Student: The site on this Bacteroidota arsenate reductase is mostly helical, with exposed hydrophobic side chains set among charges of both signs. How does an 83-residue minibinder cover the greasy parts while accommodating the charges?

The target is: MEHKKKIEMELKFIYNSNQLKEREALAYIKSLDKHVINELDVHKMNITESQLADLARKLDVEVAGLLDEEKEYYQDNLKGKDLSENDILGIIASHPEVLKTPIVSSHESATFVGSSYDFNNIDLEFSSNKGELSNPDEKDN

The starting binder is: SDFEELLNMPGLSPEEYIAKGKEIIRELLPIRAAIEESLDAIEASGKASPEQLEMIARAKRELFELKIFLVALQEKVEALKAQ

Co-folded model of the target and the binder:
């Protein structure tokens, strides 16, 4: 039969290549051969404030939810401060190591990667996004 | 040692190496992670004897070497795909 099994998606894998655990996660998702994986390595490439804002929307978190509170930069410089969303976006764009990674993103939604072996559920999370209902477009904001 | 021999899978075309490498990664990474989680739980329980802690430490070194190997294998697979 046929050939293609399920819907093949193009996914963006946003990660920090300095972290062995994240390189391990990338190795696993690529080994599955289920989806096209487009890498965005924040250690090597710039990520813009508009890309970060889009990620927060796709993740369904506030902009502050993009921060990895376990990072040294957060603990030393951000903890306890009352920062606006624009401040946070600018900080992450300038110090991408403070972004909580890895993130897997499709056109409509995104999720944080908690474990390198949980990618089996990606299809369910993204396929059930109900692509035919009103698209995410500019709701608020 | 044994992991280095797996990186040198002689006699395979680039396409065969890529397919085999992906298969090895897909199969072994979840197993490695599951074993590591189990060992961490035993350590965290506080119930392991000194001999058991020594065996866990050796096993965790082996699991770390396996992680390094699997990441290196993926990187070699990617390098071959770029050719």
């Amino acid at each position: 039969m046929e050939h293609k099994k399920k819907i093949e998606m193009e996914l963006k894998f946003i990660y920090n290549s300095n972290q062995l655990k994240e390189r391990e996660a990338l190795a696993y998702i690529k080994s599955l051969d289920k989806h096209v994986i487009n890498e965005l390595d924040v250690h090597k490439m710039n990520i813009t404030e508009s890309q970060l804002a889009d990620l927060a929307r796709k993740l369904d978190v506030e902009v502050a939810g993009l921060l990895d509170e376990e990072k040294e930069y957060y603990q030393d410089n951000l903890k306890g401060k009352d920062l606006s969303e624009n401040d946070i976006l600018g900080i992450i764009a300038s110090h991408p190591e403070v972004l909580k990674t890895p993130i897997v993103s499709s056109h409509e939604s995104a999720t944080f990667v908690g474990s390198s072996y949980d990618f089996n559920n990606i299809d369910l999370e993204f396929s059930s996004n109900k692509g035919e209902l009103s698209n995410p477009d500019e709701k608020d904001n | 040692s044994d992991f280095e021999e797996l990186l040198n899978m002689p006699g395979l075309s680039p396409e065969e190496y890529i397919a085999k490498g992906k298969e090895i990664i897909r199969e072994l990474l979840p197993i490695r992670a599951a074993i590591e989680e189990s060992l961490d739980a035993i350590e965290a329980s506080g119930k392991a004897s000194p001999e058991q802690l020594e065996m866990i430490a050796r096993a965790k070194r082996e699991l770390f070497e396996l992680k390094i190997f699997l990441v290196a294998l993926q990187e070699k697979v990617e390098a071959l795909k770029a050719q």

Tutor: Comparing variants with the incumbent, the best design so far, lets us explore that. Every structure and outcome here is predicted, and none rests on a measurement.

Student: Binder Glu37, in helix 2, has no steady contact with the target. How does Glu37Asn compare with the start?

Tutor: It probably outperforms it, and becomes the incumbent. Asn37 makes no lasting contact either, so the contacts don't explain the gain.

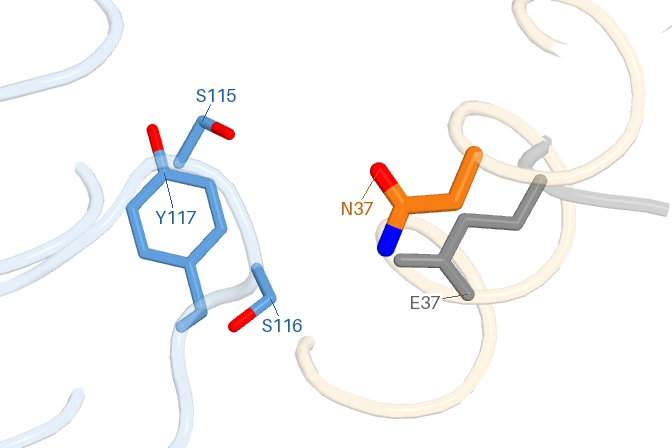
Glu37Asn is shown with target Ser115, Ser116 and Tyr117, with the old side chain gray, the new one orange and target residues blue. Each close-up shows one of several predicted models, with close polar atoms joined by dashes; some don't hold up in repeat predictions, and the text doesn't count them.

Student: In helix 2, Arg26 hydrogen-bonds to the backbone of target Ser31 and rests against Ser31 and Leu32. In helix 3, Glu78 forms a salt bridge with target Lys30. Could Arg26Met with Glu78Tyr cost the binder some grip?

Tutor: Yes, the predicted grip loosens greatly, and no reliable binding arrangement emerges. Losing two polar anchors is a plausible cause, though this pair can't apportion the blame.

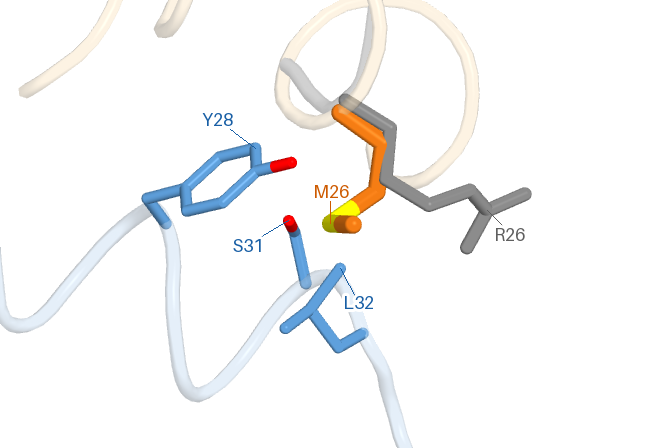
Arg26Met is overlaid on the earlier design's pose, beside target Tyr28, Ser31 and Leu32.

Student: Binder Glu75, in helix 3, pairs with target Arg23, as Glu78 does with Lys30. True or false: Glu75Ile with Glu78Gln binds less tightly than the incumbent.

Tutor: True, it is predicted to bind far less tightly, and its position on the target becomes uncertain. Neutralizing both acids probably leaves two positive target residues without partners.

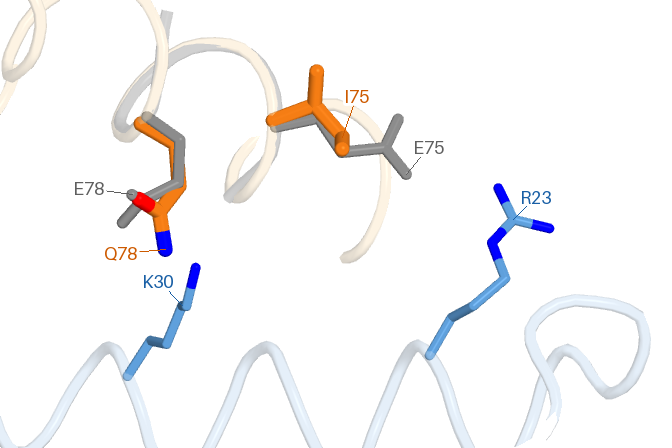
Glu75Ile and Glu78Gln are laid onto the earlier pose with target Arg23 and Lys30.

Student: Lys67, in helix 3, lies against target Leu20 and Glu24. Does Lys67Asn show enhanced affinity?

Tutor: No, computed affinity is sharply diminished. Asn67 touches both residues and adds a hydrogen bond to Glu24, while binder Glu36 gains a salt bridge with target Lys21. Those contacts don't account for the loss, but short, polar asparagine may cover Leu20 less well than lysine's long carbon chain.

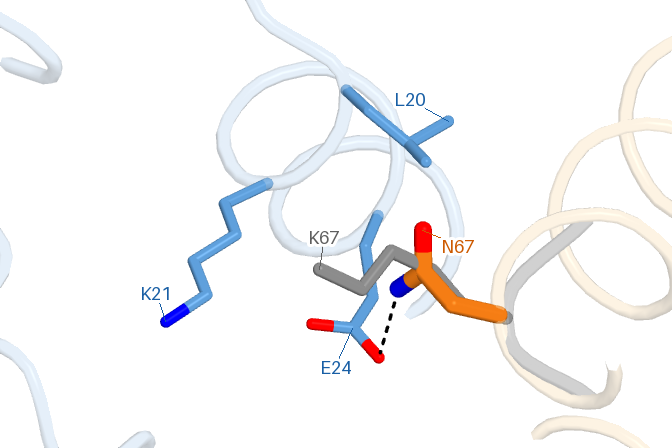
Lys67Asn appears with target Leu20, Lys21 and Glu24.

Student: I only have budget for variants that improve binding. Ile25, in helix 2, touches target Ala27 and Ser31, and binder Glu78 pairs with target Lys30. Does Ile25Ser with Glu78Gln qualify?

Tutor: It doesn't; predicted binding goes down. Ser25 only grazes target Tyr28 and Ser31, and Gln78 touches Lys30 without the salt bridge. Either loss could matter, and a new bridge from binder Lys81 to target Asp33 apparently fails to compensate.

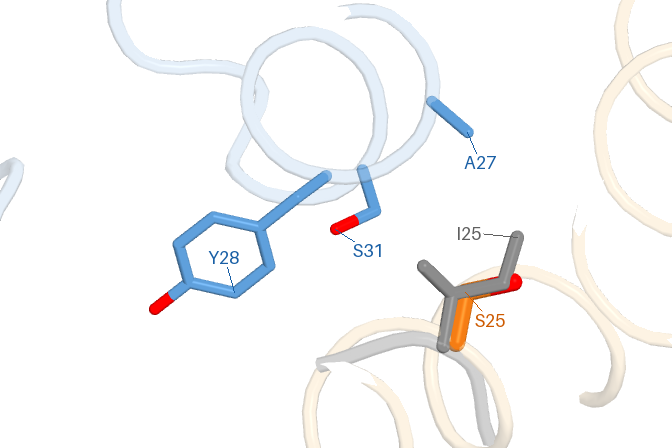
Ile25Ser is drawn with target Ala27, Tyr28 and Ser31.

Student: Binder Asn37 has no steady partner, while Glu78 has target Lys30. Is Asn37Ile with Glu78Gln an upgrade or a downgrade?

Tutor: A large predicted downgrade. Ile37 still finds no partner, Gln78 trades the salt bridge for a hydrogen bond, and binder Ala33 loses contact with target Tyr117. The missing charge or a shift in helix 2 could be responsible, but neither substitution is isolated.

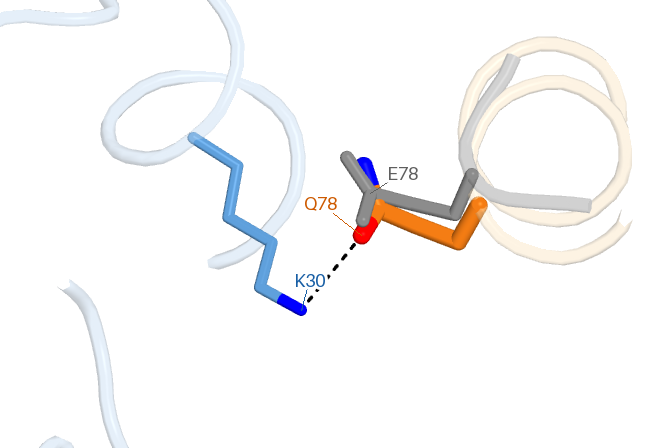
Glu78Gln is shown beside target Lys30.

Student: Evaluate Arg26Met alone, given the arginine's contacts with target Ser31 and Leu32.

Tutor: It probably underperforms the incumbent by a wide margin. Met26 still touches both, but the hydrogen bond to the Ser31 backbone is gone. That suggests arginine's polar tip supplies something that packing alone cannot.

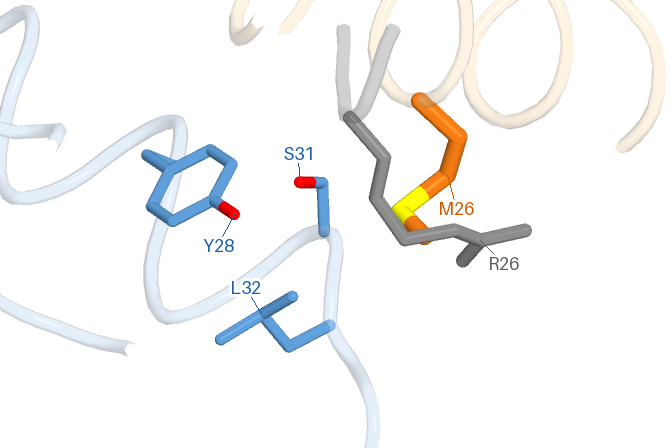
Arg26Met appears with target Tyr28, Ser31 and Leu32.

Student: Val71, in helix 3, nestles against target Leu20, Arg23 and Glu24. Could Val71Asp cost some grip?

Tutor: Yes, the modelled grip loosens severely, leaving no dependable pose. A carboxylate here would probably have to shed water beside a leucine and another acid, which is costly even with Arg23 nearby.

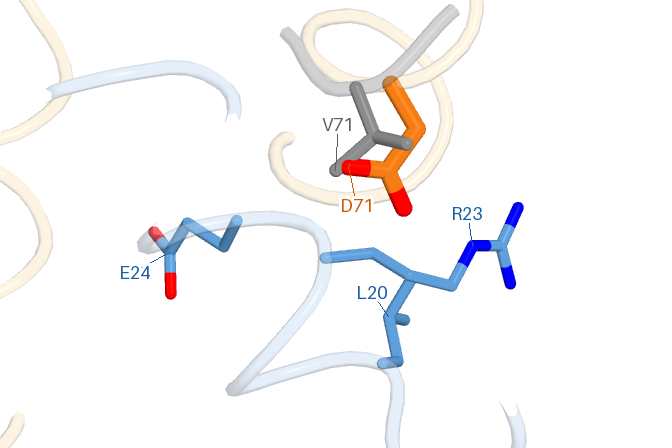
Val71Asp is overlaid on the earlier pose with target Leu20, Arg23 and Glu24.

Student: Take that same valine, plus the glutamate that pairs with target Lys30. True or false: Val71Lys with Glu78Asp binds less tightly.

Tutor: True, predicted binding is much weaker, and the complex is poorly defined. Aspartate keeps the charge at 78 but shortens its reach, which may contribute. Alongside Val71Asp, the result is consistent with position 71 preferring a nonpolar side chain.

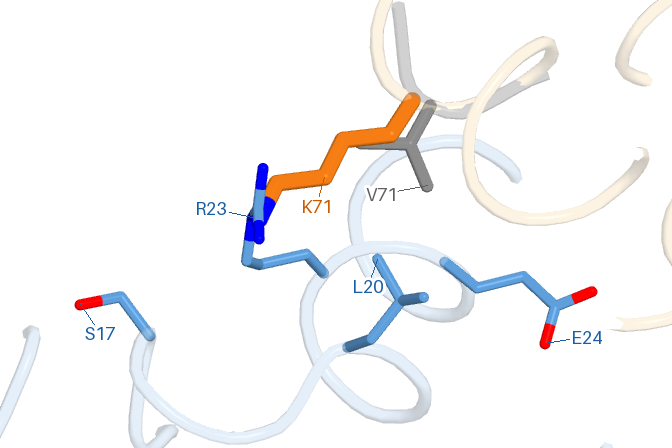
Val71Lys is laid onto the earlier pose with target Ser17, Leu20, Arg23 and Glu24.

Student: Does Lys67Tyr, replacing the lysine that lies along target Leu20 and Glu24, enhance affinity?

Tutor: No, expected affinity is greatly diminished, with no trustworthy placement of the binder. A broad, rigid ring may not fit where a slender, flexible chain does.

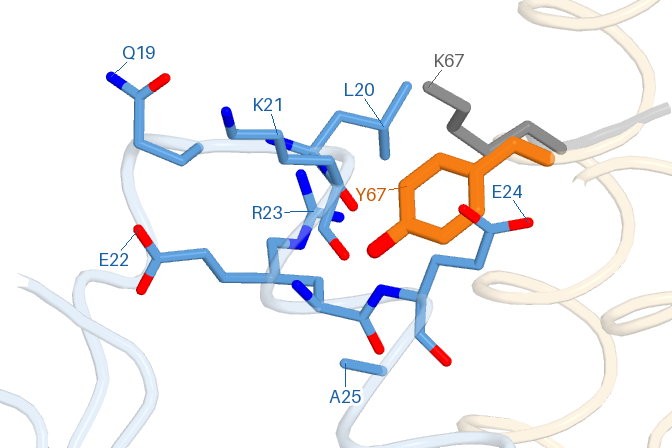
Lys67Tyr is overlaid on the earlier pose beside target residues Gln19 through Ala25.

Student: Arg32, in helix 2, forms a salt bridge with target Glu24, and Ile68, in helix 3, touches target Leu20. Does Arg32Trp with Ile68Pro earn a place in my budget?

Tutor: It doesn't; predicted binding falls steeply, and no clear pose remains. Tryptophan cannot replace the ion pair, and proline, lacking a backbone NH, tends to disrupt helices. Either could explain the result.

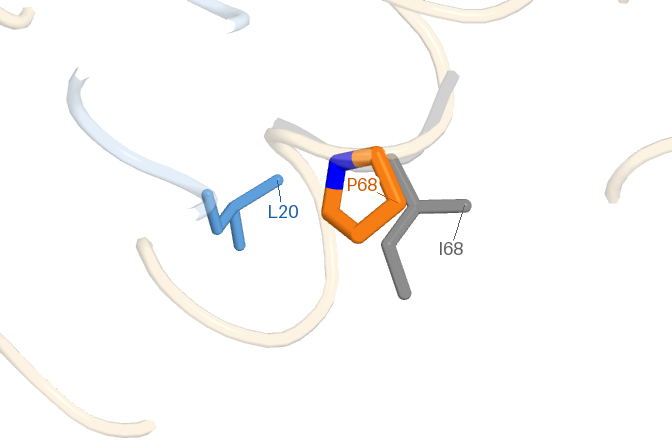
Ile68Pro is drawn with target Leu20.

Student: Leu29, in helix 2, presses against target Glu24, Ala27 and Tyr28. Is Leu29Val an upgrade or a downgrade?

Tutor: A large predicted upgrade, so the incumbent now carries Val29 and Asn37. Valine keeps target Glu24 and Tyr28, gives up Ala27 and gains Phe119, while binder Arg32 now also packs against Glu24. The smaller hydrophobic side chain may let the helix settle more snugly.

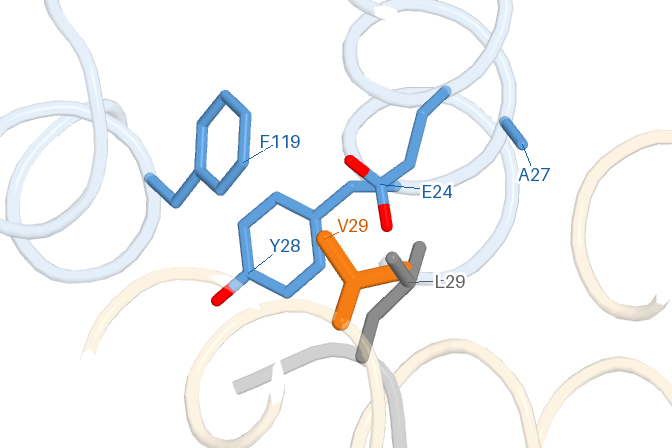
Leu29Val appears with target Glu24, Ala27, Tyr28 and Phe119.

Student: Lys22, in helix 2, touches target Ser31 and forms a salt bridge with Asp33. Binder Ile68 now only brushes target Leu20. Evaluate Lys22Glu with Ile68Arg.

Tutor: It probably falls far short of the incumbent, and its contacts can't be read reliably. Glu22 would face the negative Asp33, and Arg68 would bring charge near the greasy Leu20. Their separate effects are unknown.

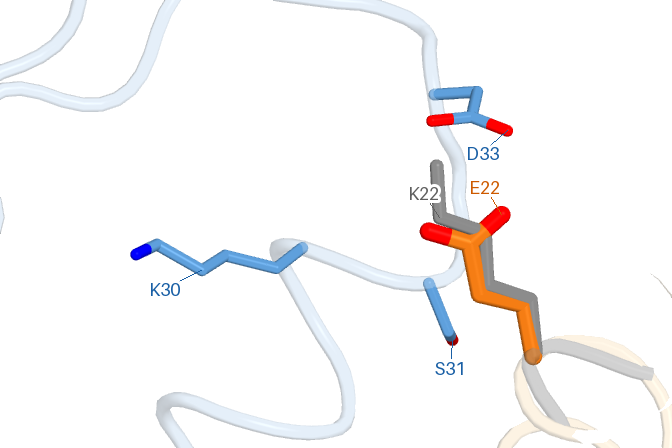
Lys22Glu is laid onto the earlier pose with target Lys30, Ser31 and Asp33.

Student: Binder Val29 sits against target Glu24, Tyr28 and Phe119. Could Val29Arg cost some grip?

Tutor: Yes, the predicted grip loosens drastically, with no convincing bound arrangement. Although Glu24 offers an opposite charge, a spot that favors valine over leucine probably has too little room for arginine.

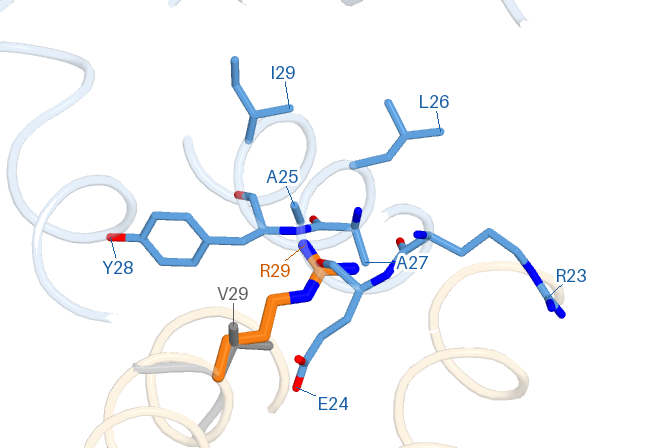
Val29Arg is overlaid on the earlier pose beside target residues Arg23 through Ile29.

Student: Binder Arg26 still touches target Leu32 and bonds to the Ser31 backbone. True or false: Arg26Asp binds less tightly.

Tutor: True, it is expected to bind far less tightly, and its placement is unresolved. Aspartate is short and, like methionine, cannot donate a side-chain hydrogen bond, which supports the inference that this bond matters.

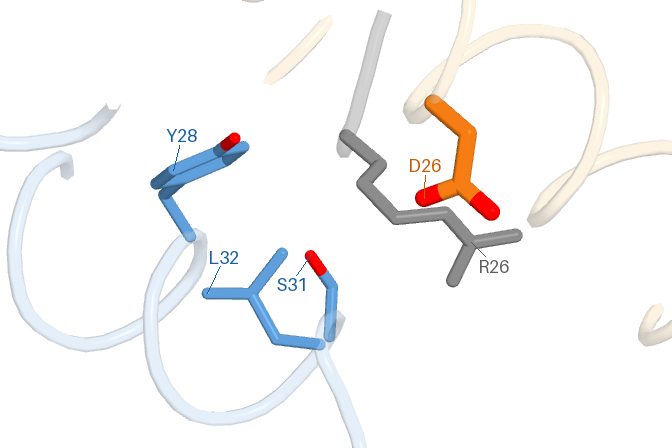
Arg26Asp is shown with target Tyr28, Ser31 and Leu32.

Student: In helix 3, Lys67 contacts target Leu20 and Glu24, and Gln74 contacts target Ala27. Does Lys67Met with Gln74His enhance affinity?

Tutor: Yes, computed affinity is enhanced, and both substitutions join the incumbent. Each keeps its contacts, with Met67 adding target Lys21 and His74 adding target Lys30. Methionine may suit because it is long and flexible, unlike asparagine or tyrosine, and brings no positive charge near Lys21. Still, neither substitution can be credited alone. Binder Glu36 also bridges to Lys21, but it does so with Lys67Asn too, so that bridge is no guarantee.

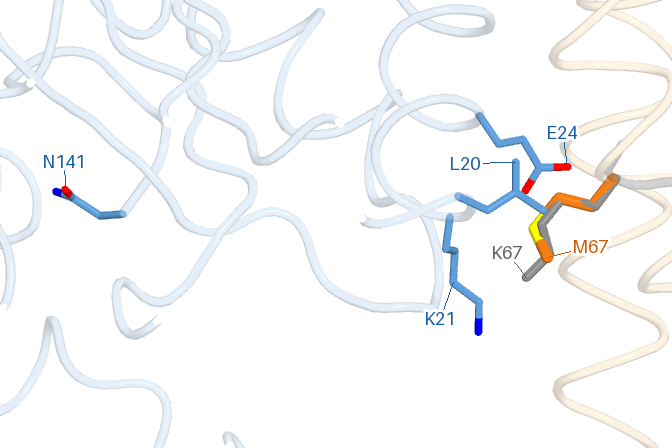
Lys67Met appears with target Leu20, Lys21, Glu24 and Asn141.

Student: Binder Arg32 both packs against target Glu24 and pairs with its charge. Does Arg32Lys qualify for my budget?

Tutor: It doesn't; predicted binding is about flat, so Arg32 stays. Lys32 preserves both interactions, though it sits near the like charge of target Lys21. Either positive side chain seems adequate.

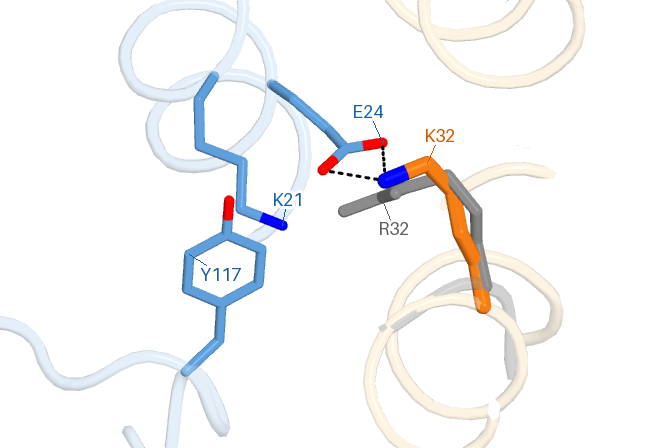
Arg32Lys is drawn with target Lys21, Glu24 and Tyr117.

Student: Which design ranks highest overall?

Tutor: The one carrying Leu29Val, Glu37Asn, Lys67Met and Gln74His. It is predicted to bind far better than the start, with a confidently modelled interface.

Its sequence is: SDFEELLNMPGLSPEEYIAKGKEIIRELVPIRAAIENSLDAIEASGKASPEQLEMIARAKRELFELMIFLVALHEKVEALKAQ

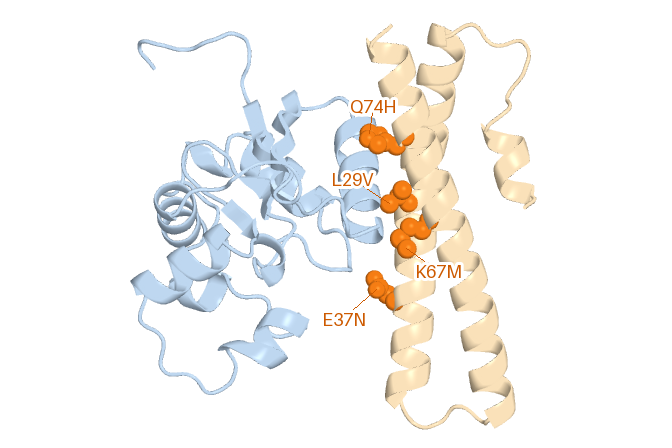
The final complex shows the target in pale blue and the binder in pale orange, with side chains that differ from the start as orange spheres.

Student: What does this target want from a binder?

Tutor: The predictions favor a compact nonpolar center. Binder Val29 meets target Glu24, Tyr28 and, in the final complex, Tyr117, while binder Val71 and the flexible Met67 cover target Leu20. Met67 is favored together with His74, and Asn37 helps for reasons the contacts don't show.

Around that center, they favor binder Arg26 bonding to the target's Ser31 backbone, and accept arginine or lysine at 32 opposite target Glu24. They also favor keeping binder Lys22, Glu75 and Glu78 paired with target Asp33, Arg23 and Lys30 respectively, though that evidence comes only from double substitutions.

They disfavor arginine at 29, charge at 71, asparagine or tyrosine at 67, and losing the hydrogen-bond donor at 26.